Engineer: The target is a bacterial phage tail spike protein, possibly just one domain of it, and the binder is a 68-residue minibinder.
Target sequence: MTNDVNNMIIVTDQYGRQLTILTNHLPKTPQFFEDGHFEQLDGLLTYEFSTLASDPDTKHLVAGNNVIIRNKDRKLMLFTIIRTVEERKDNKYVRRVFAENAAVDDLYNHIVDGQALVAVTAKDAAEKVLAGTGWKLGVVDYAGLQNVNLHEYPTALAALHQIRDQYGLEMEFTVSFMG
Starting binder: SKLTKEEMRAVLDMLMEGVANMEETEEVEELAEELRELVENLEEDDSEPVKKLVMKYKKLYRKQQRSR

Backbone model:
Amino acid sequence: MTNDVNNMIIVTDQYGRQLTILTNHLPKTPQFFEDGHFEQLDGLLTYEFSTLASDPDTKHLVAGNNVIIRNKDRKLMLFTIIRTVEERKDNKYVRRVFAENAAVDDLYNHIVDGQALVAVTAKDAAEKVLAGTGWKLGVVDYAGLQNVNLHEYPTALAALHQIRDQYGLEMEFTVSFMG
Amino acid sequence: SKLTKEEMRAVLDMLMEGVANMEETEEVEELAEELRELVENLEEDDSEPVKKLVMKYKKLYRKQQRSR
Repeated sequence: MTNDVNNMIIVTDQYGRQLTILTNHLPKTPQFFEDGHFEQLDGLLTYEFSTLASDPDTKHLVAGNNVIIRNKDRKLMLFTIIRTVEERKDNKYVRRVFAENAAVDDLYNHIVDGQALVAVTAKDAAEKVLAGTGWKLGVVDYAGLQNVNLHEYPTALAALHQIRDQYGLEMEFTVSFMG
Repeated sequence: SKLTKEEMRAVLDMLMEGVANMEETEEVEELAEELRELVENLEEDDSEPVKKLVMKYKKLYRKQQRSR
């Protein structure tokens, strides 16, 4: 008897060009494990799960892509991947995916004006990226001052990931809707 | 990788379940009908229609979420 808990993850890009699935019940698809679904006090909903990074079909698990899952109440939930973490253990790579409520798609629909920021903290740069999006930044650890070049008109989410990577932050930015 | 017909059917079945649990609007009812029609007529090369309906579902999901 199959459990009614989530048994499939639908993965898409923003443009409808790519559609892949992860499932534990069909042949030749990537499997997933240790999935979790979390609510936060401000109403922000998160989803996370793990998969084997070695399966080439998992290459579509990248920041900005969407996942659709079934929750315990059999409602489909839409999330946007905000980051992935890869951990090597005993010659296996596990990819952990962190996704948040699709309302963060506003960050994908917002194009950041090209600009150069001189001698700024990660917090200052990220706040500049979020300006005008309707979202505010959560806590960001101090990681020094750097110059940040936002060129080629990235999306706000891509810009936040650039900043995270440039400052060497391993934590993800948290955002909340200002209403 | 290209989805098989079985995989596409699994996606469509999941979307039909999701639509059944949404707040009933004209747009939701239209998507439900499009999903039923595609499931009934699903062919091995129908990946583009499936992708299109996934995109419609995402748009409706966001619309209902924002109206809360």
Where does the binder sit?

Analyst: On a surface of strands and loops. Binder helix 1 lies along target M8, I10, I21 and the loop from L26 to T29, reaching R70 and R74. Helix 3 covers target T12 to L19, N66, L76 and L78. All structures and effects on binding here are model predictions, not measurements.

Engineer: The first step combines E17A and M55L. What happens?

Analyst: The pair is predicted to impair binding severely. Binder E17, in helix 1, forms salt bridges with target R70 and R74, while M55, in helix 3, rests against target Q14, Y15 and G16. Alanine removes the charge, and leucine is shorter and branched. The variant has no reliable pose, and either mutation could be responsible.

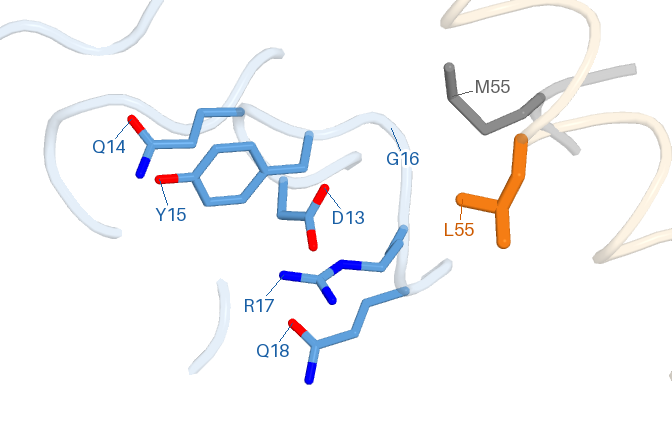
M55L beside target D13 to Q18, with the old side chain gray, the new one orange and target residues blue. Throughout, dashed lines are the polar contacts of just the one model drawn; the description keeps to bonds found in a majority of the models.

Engineer: What about A10R with Q65R?

Analyst: Predicted binding is far weaker, with no dependable placement. Binder A10 in helix 1 sits against target M8, where arginine may be too large. Q65 in helix 3 only grazes target N101 to A103. Crowding at position 10 is plausible, but the two effects cannot be separated.

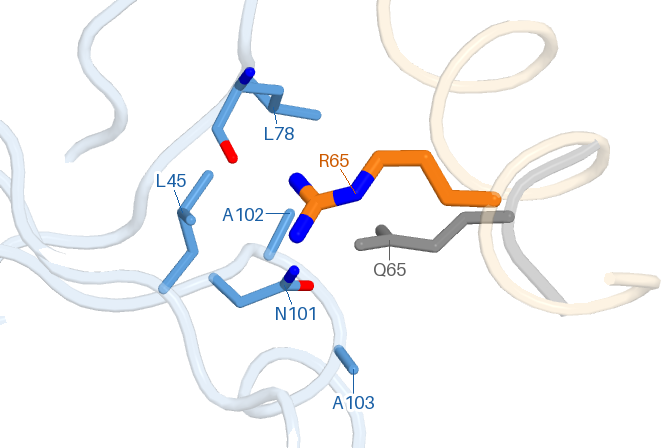
Q65R laid onto the earlier pose, near target L45, L78 and N101 to A103.

Engineer: And E17F alone?

Analyst: That is predicted to impair binding sharply, and the pose becomes uncertain. Phenylalanine cannot replace the salt bridges to target R70 and R74. Both variants lacking this glutamate fare badly, which suggests its negative charge matters, though the ring's bulk may also contribute.

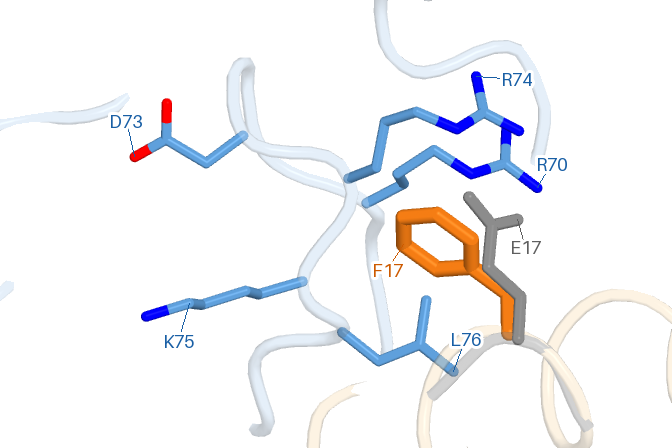
E17F laid onto the earlier pose, beside target R70 and D73 to L76.

Engineer: How do L3F and R62H fare together?

Analyst: They bring a large predicted loss, so the starting design remains the current lead. Binder L3, in the opening loop, touches target L19. R62, in helix 3, hydrogen bonds to target N66, lies against L78 and pairs with D105. Histidine is shorter and mostly neutral, while phenylalanine adds bulk, but without a trustworthy pose or single mutations, the cause stays open.

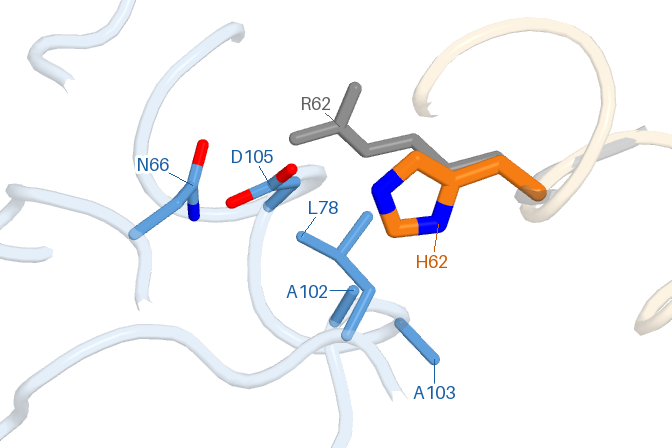
R62H laid onto the earlier pose, near target N66, L78, A102, A103 and D105.

Engineer: What does Y57W do?

Analyst: It is predicted to improve binding, and becomes part of the current lead. In helix 3, the tyrosine contacts target L76, whereas tryptophan also reaches I68 and L78. The broader ring probably covers this hydrophobic strand surface more fully.

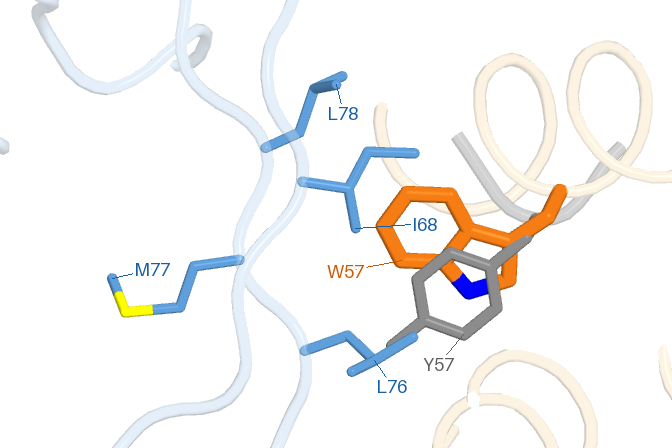
Y57W beside target I68, L76, M77 and L78.

Engineer: Next is S47N.

Analyst: Predicted binding hardly moves. Neither serine nor asparagine at this helix 3 position holds a steady contact with the target. Binder V50 gains contact with target L19, to no evident benefit, and the current lead keeps serine.

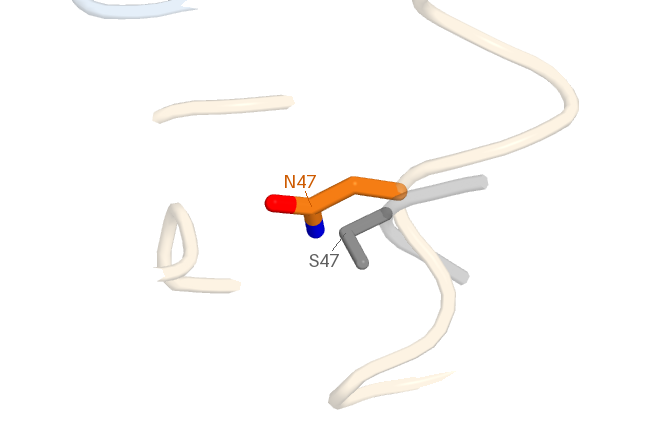
S47N, with no target residue close enough to be drawn.

Engineer: What if position 57 changes again, with W57F?

Analyst: The prediction is about level with the current lead, so tryptophan stays. Phenylalanine retains target I68 and L76 but loses L78. Both rings reach I68, which the original tyrosine does not, so that contact, or the absence of a hydroxyl, may matter more than size.

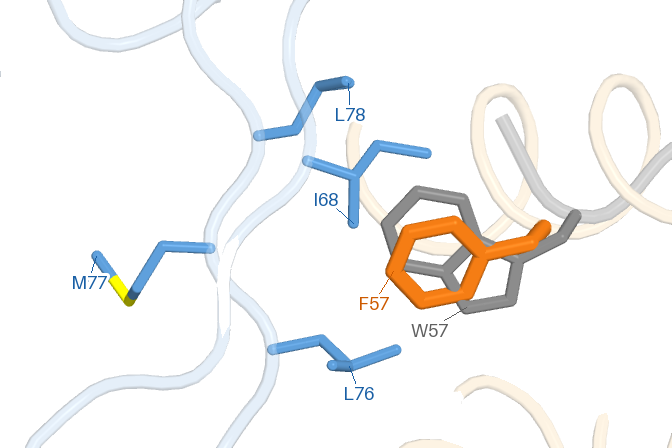
W57F beside target I68, L76, M77 and L78.

Engineer: And L3G, in the opening loop?

Analyst: Binding is predicted to stay much the same. Removing the side chain gives up its contact with target L19, and binder V54 loses touch with L19 too. That packing appears dispensable, though the current lead retains leucine.

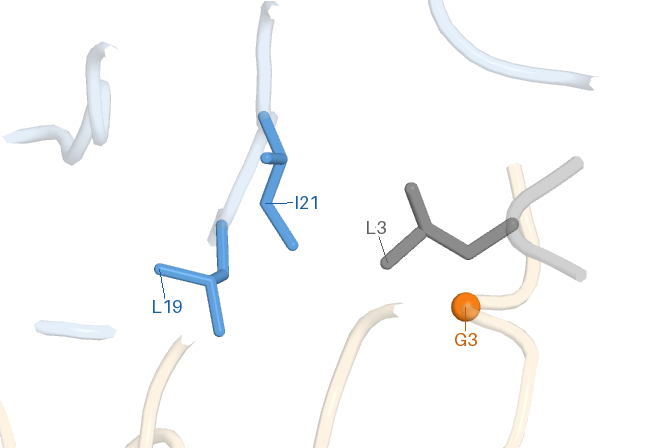
L3G near target L19 and I21.

Engineer: The next step pairs E7Q with K58I.

Analyst: Together they are predicted to improve binding, and both enter the current lead. In helix 1, Q7 keeps the glutamate's contacts with target I21 and T29 and adds hydrogen bonds to the backbone of P27 and K28. Its amide can donate hydrogen bonds, which a carboxylate cannot.

In helix 3, I58 gives up the lysine's hydrogen bonds to target T12, N66 and the D13 backbone, but still nestles against N66, I68 and L78. Isoleucine may suit this largely nonpolar spot better than a charged residue. Binder R62 also loses its salt bridge to target D105. Neither mutation can be credited alone.

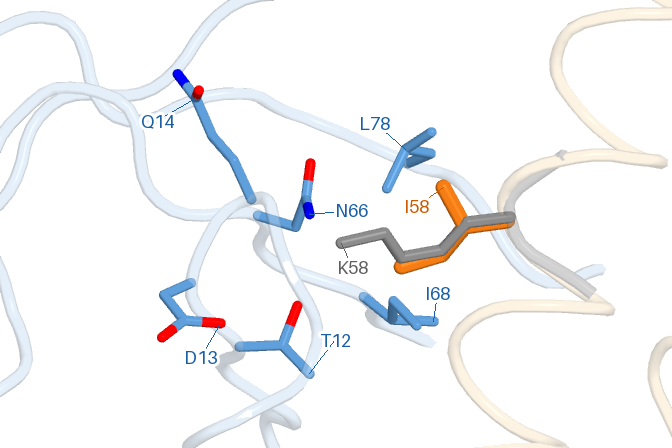
K58I beside target T12, D13, Q14, N66, I68 and L78.

Engineer: Does Y61F change anything?

Analyst: No appreciable change in binding is predicted. Either ring lies against target L78 from helix 3, so the hydroxyl seems to contribute little. Tyrosine stays.

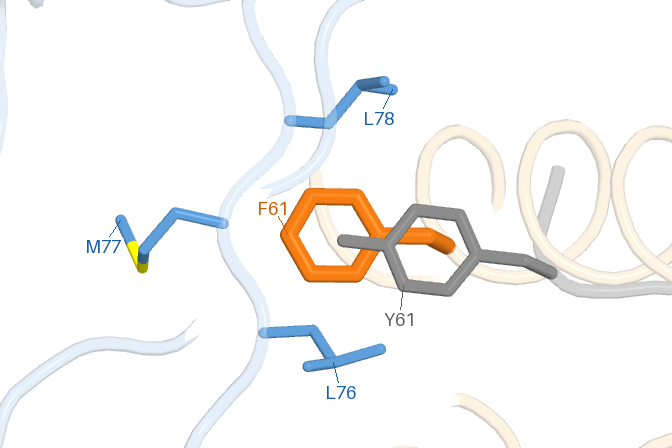
Y61F beside target L76, M77 and L78.

Engineer: What about N21D, in helix 1?

Analyst: It is predicted to be neutral and is not kept. The asparagine hydrogen bonds to the backbone of target R74 and touches K75. Aspartate trades this for a salt bridge with K75, while binder W57 loses contact with target L78. The gain and losses may roughly cancel.

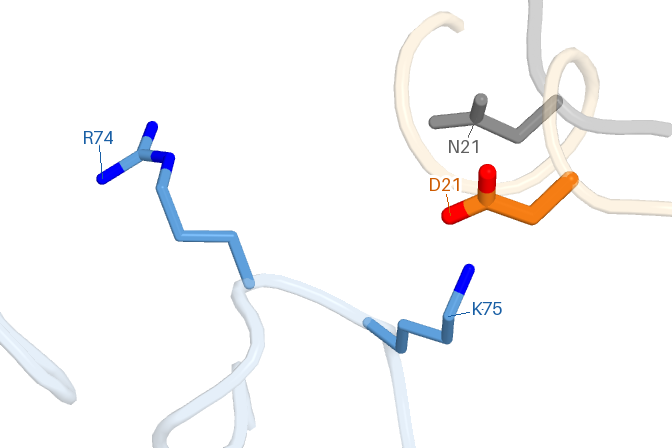
N21D beside target R74 and K75.

Engineer: Back in the opening loop, how does L3V do?

Analyst: Expected binding is essentially unchanged, and leucine remains. The shorter valine only brushes target L19 and I21. Binder V11 picks up target I21 as Q7 loses it, and binder V54 and W57 lose target L19 and L78, respectively. As with glycine, a smaller residue is tolerated.

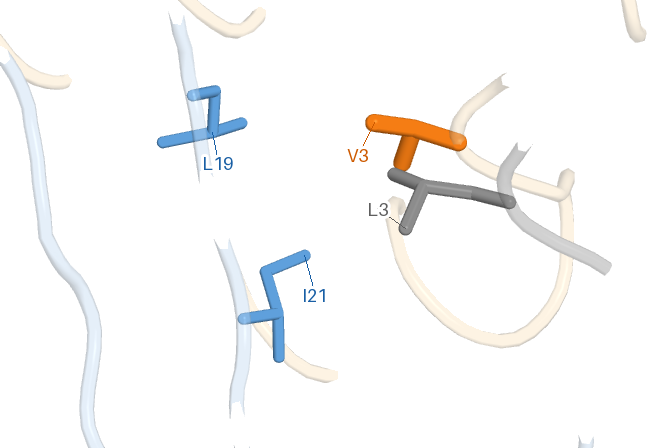
L3V near target L19 and I21.

Engineer: And N21R?

Analyst: It leaves predicted binding about where it is, so the current lead keeps asparagine. Arginine loses the backbone hydrogen bond and lies against target R74 and K75, bringing its positive charge near R74. The contacts do not explain why that goes unpenalized, but this position accepts neutral, negative and positive side chains.

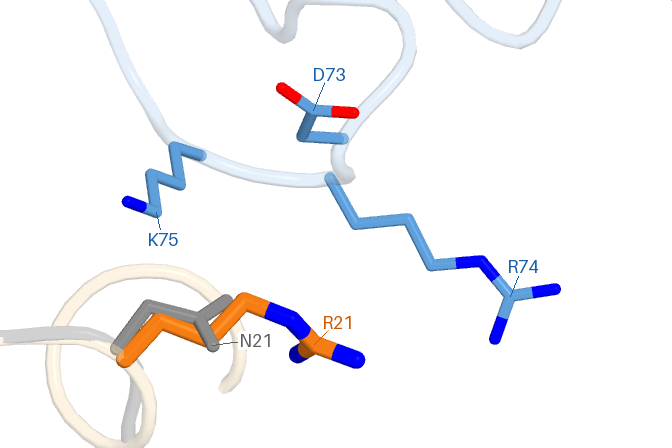
N21R beside target D73, R74 and K75, with the old binder laid onto the new pose.

Engineer: What comes of E6D with M14Y, both in helix 1?

Analyst: The pair makes little predicted difference and is not carried forward. Binder E6 rests on target L26, which the shorter aspartate scarcely reaches. Binder M14 fits among target M8, I10, I68, I69 and L76. Tyrosine keeps M8, I10 and L76, exchanges I68 and I69 for R70, and hydrogen bonds to target N6, N7 and the backbone of N7 and M8. Binder V11 also gains target M8. New polar contacts may offset lost packing, though opposing effects of the two mutations could be hidden.

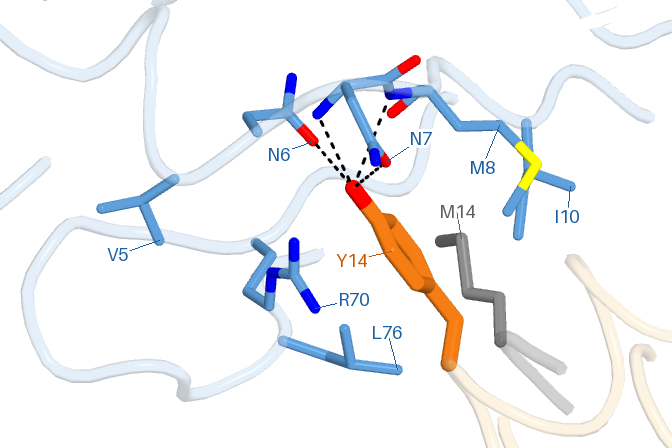
M14Y beside target V5 to M8, I10, R70 and L76.

Engineer: How about V50A, in helix 3?

Analyst: Binding is predicted to hold steady, and valine stays. It only skims target L19, and alanine has no lasting contact, so there is probably little to lose.

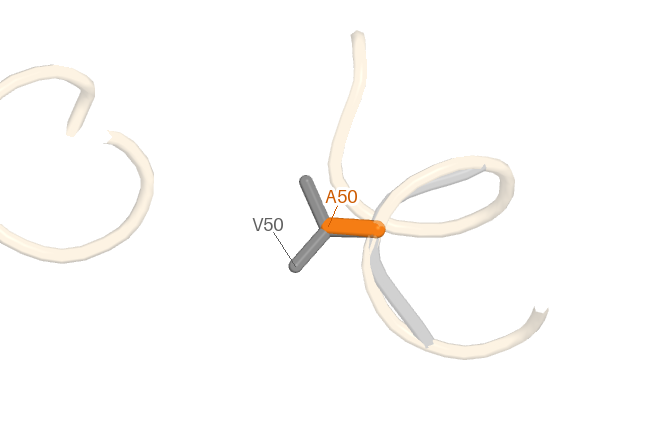
V50A with the old binder laid onto the new pose, and no target residue close enough to be drawn.

Engineer: Which design comes out best overall?

Analyst: The one carrying E7Q, Y57W and K58I. It is predicted to bind far better than the start, with a confidently modelled interface.
Final binder: SKLTKEQMRAVLDMLMEGVANMEETEEVEELAEELRELVENLEEDDSEPVKKLVMKWIKLYRKQQRSR

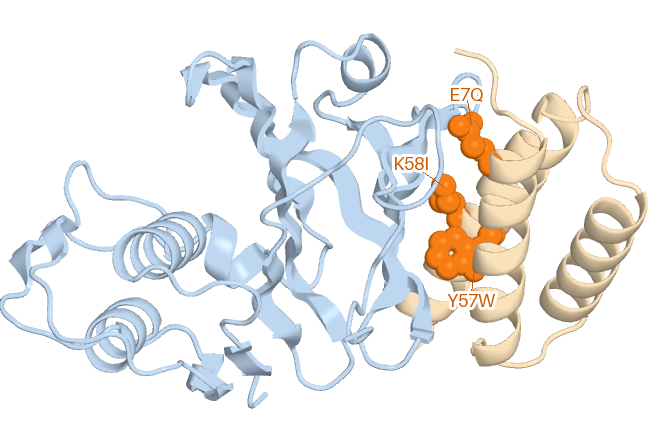
The final complex, with the target pale blue, the binder pale orange and side chains that differ from the start as orange spheres.

Engineer: So what does this target want from a binder?

Analyst: The predictions favor glutamate at binder position 17, facing target R70 and R74, and hydrophobic cover over target I68, L76 and L78. That means tryptophan or phenylalanine at binder position 57, with an aromatic ring at 61 alongside. They also favor glutamine at 7, donating hydrogen bonds to the target's loop backbone, together with isoleucine at 58. Binder M14 fills the patch around target M8 and I10, where tyrosine is accommodated alongside E6D.

Binder positions 21, 47 and 50 tolerate the changes tried, and position 3 can shrink. The clearest thing to avoid is replacing E17 with a nonpolar residue. A10R, Q65R, M55L, L3F and R62H appear only in pairs with large predicted losses, so they call for caution, although none is shown to be harmful alone.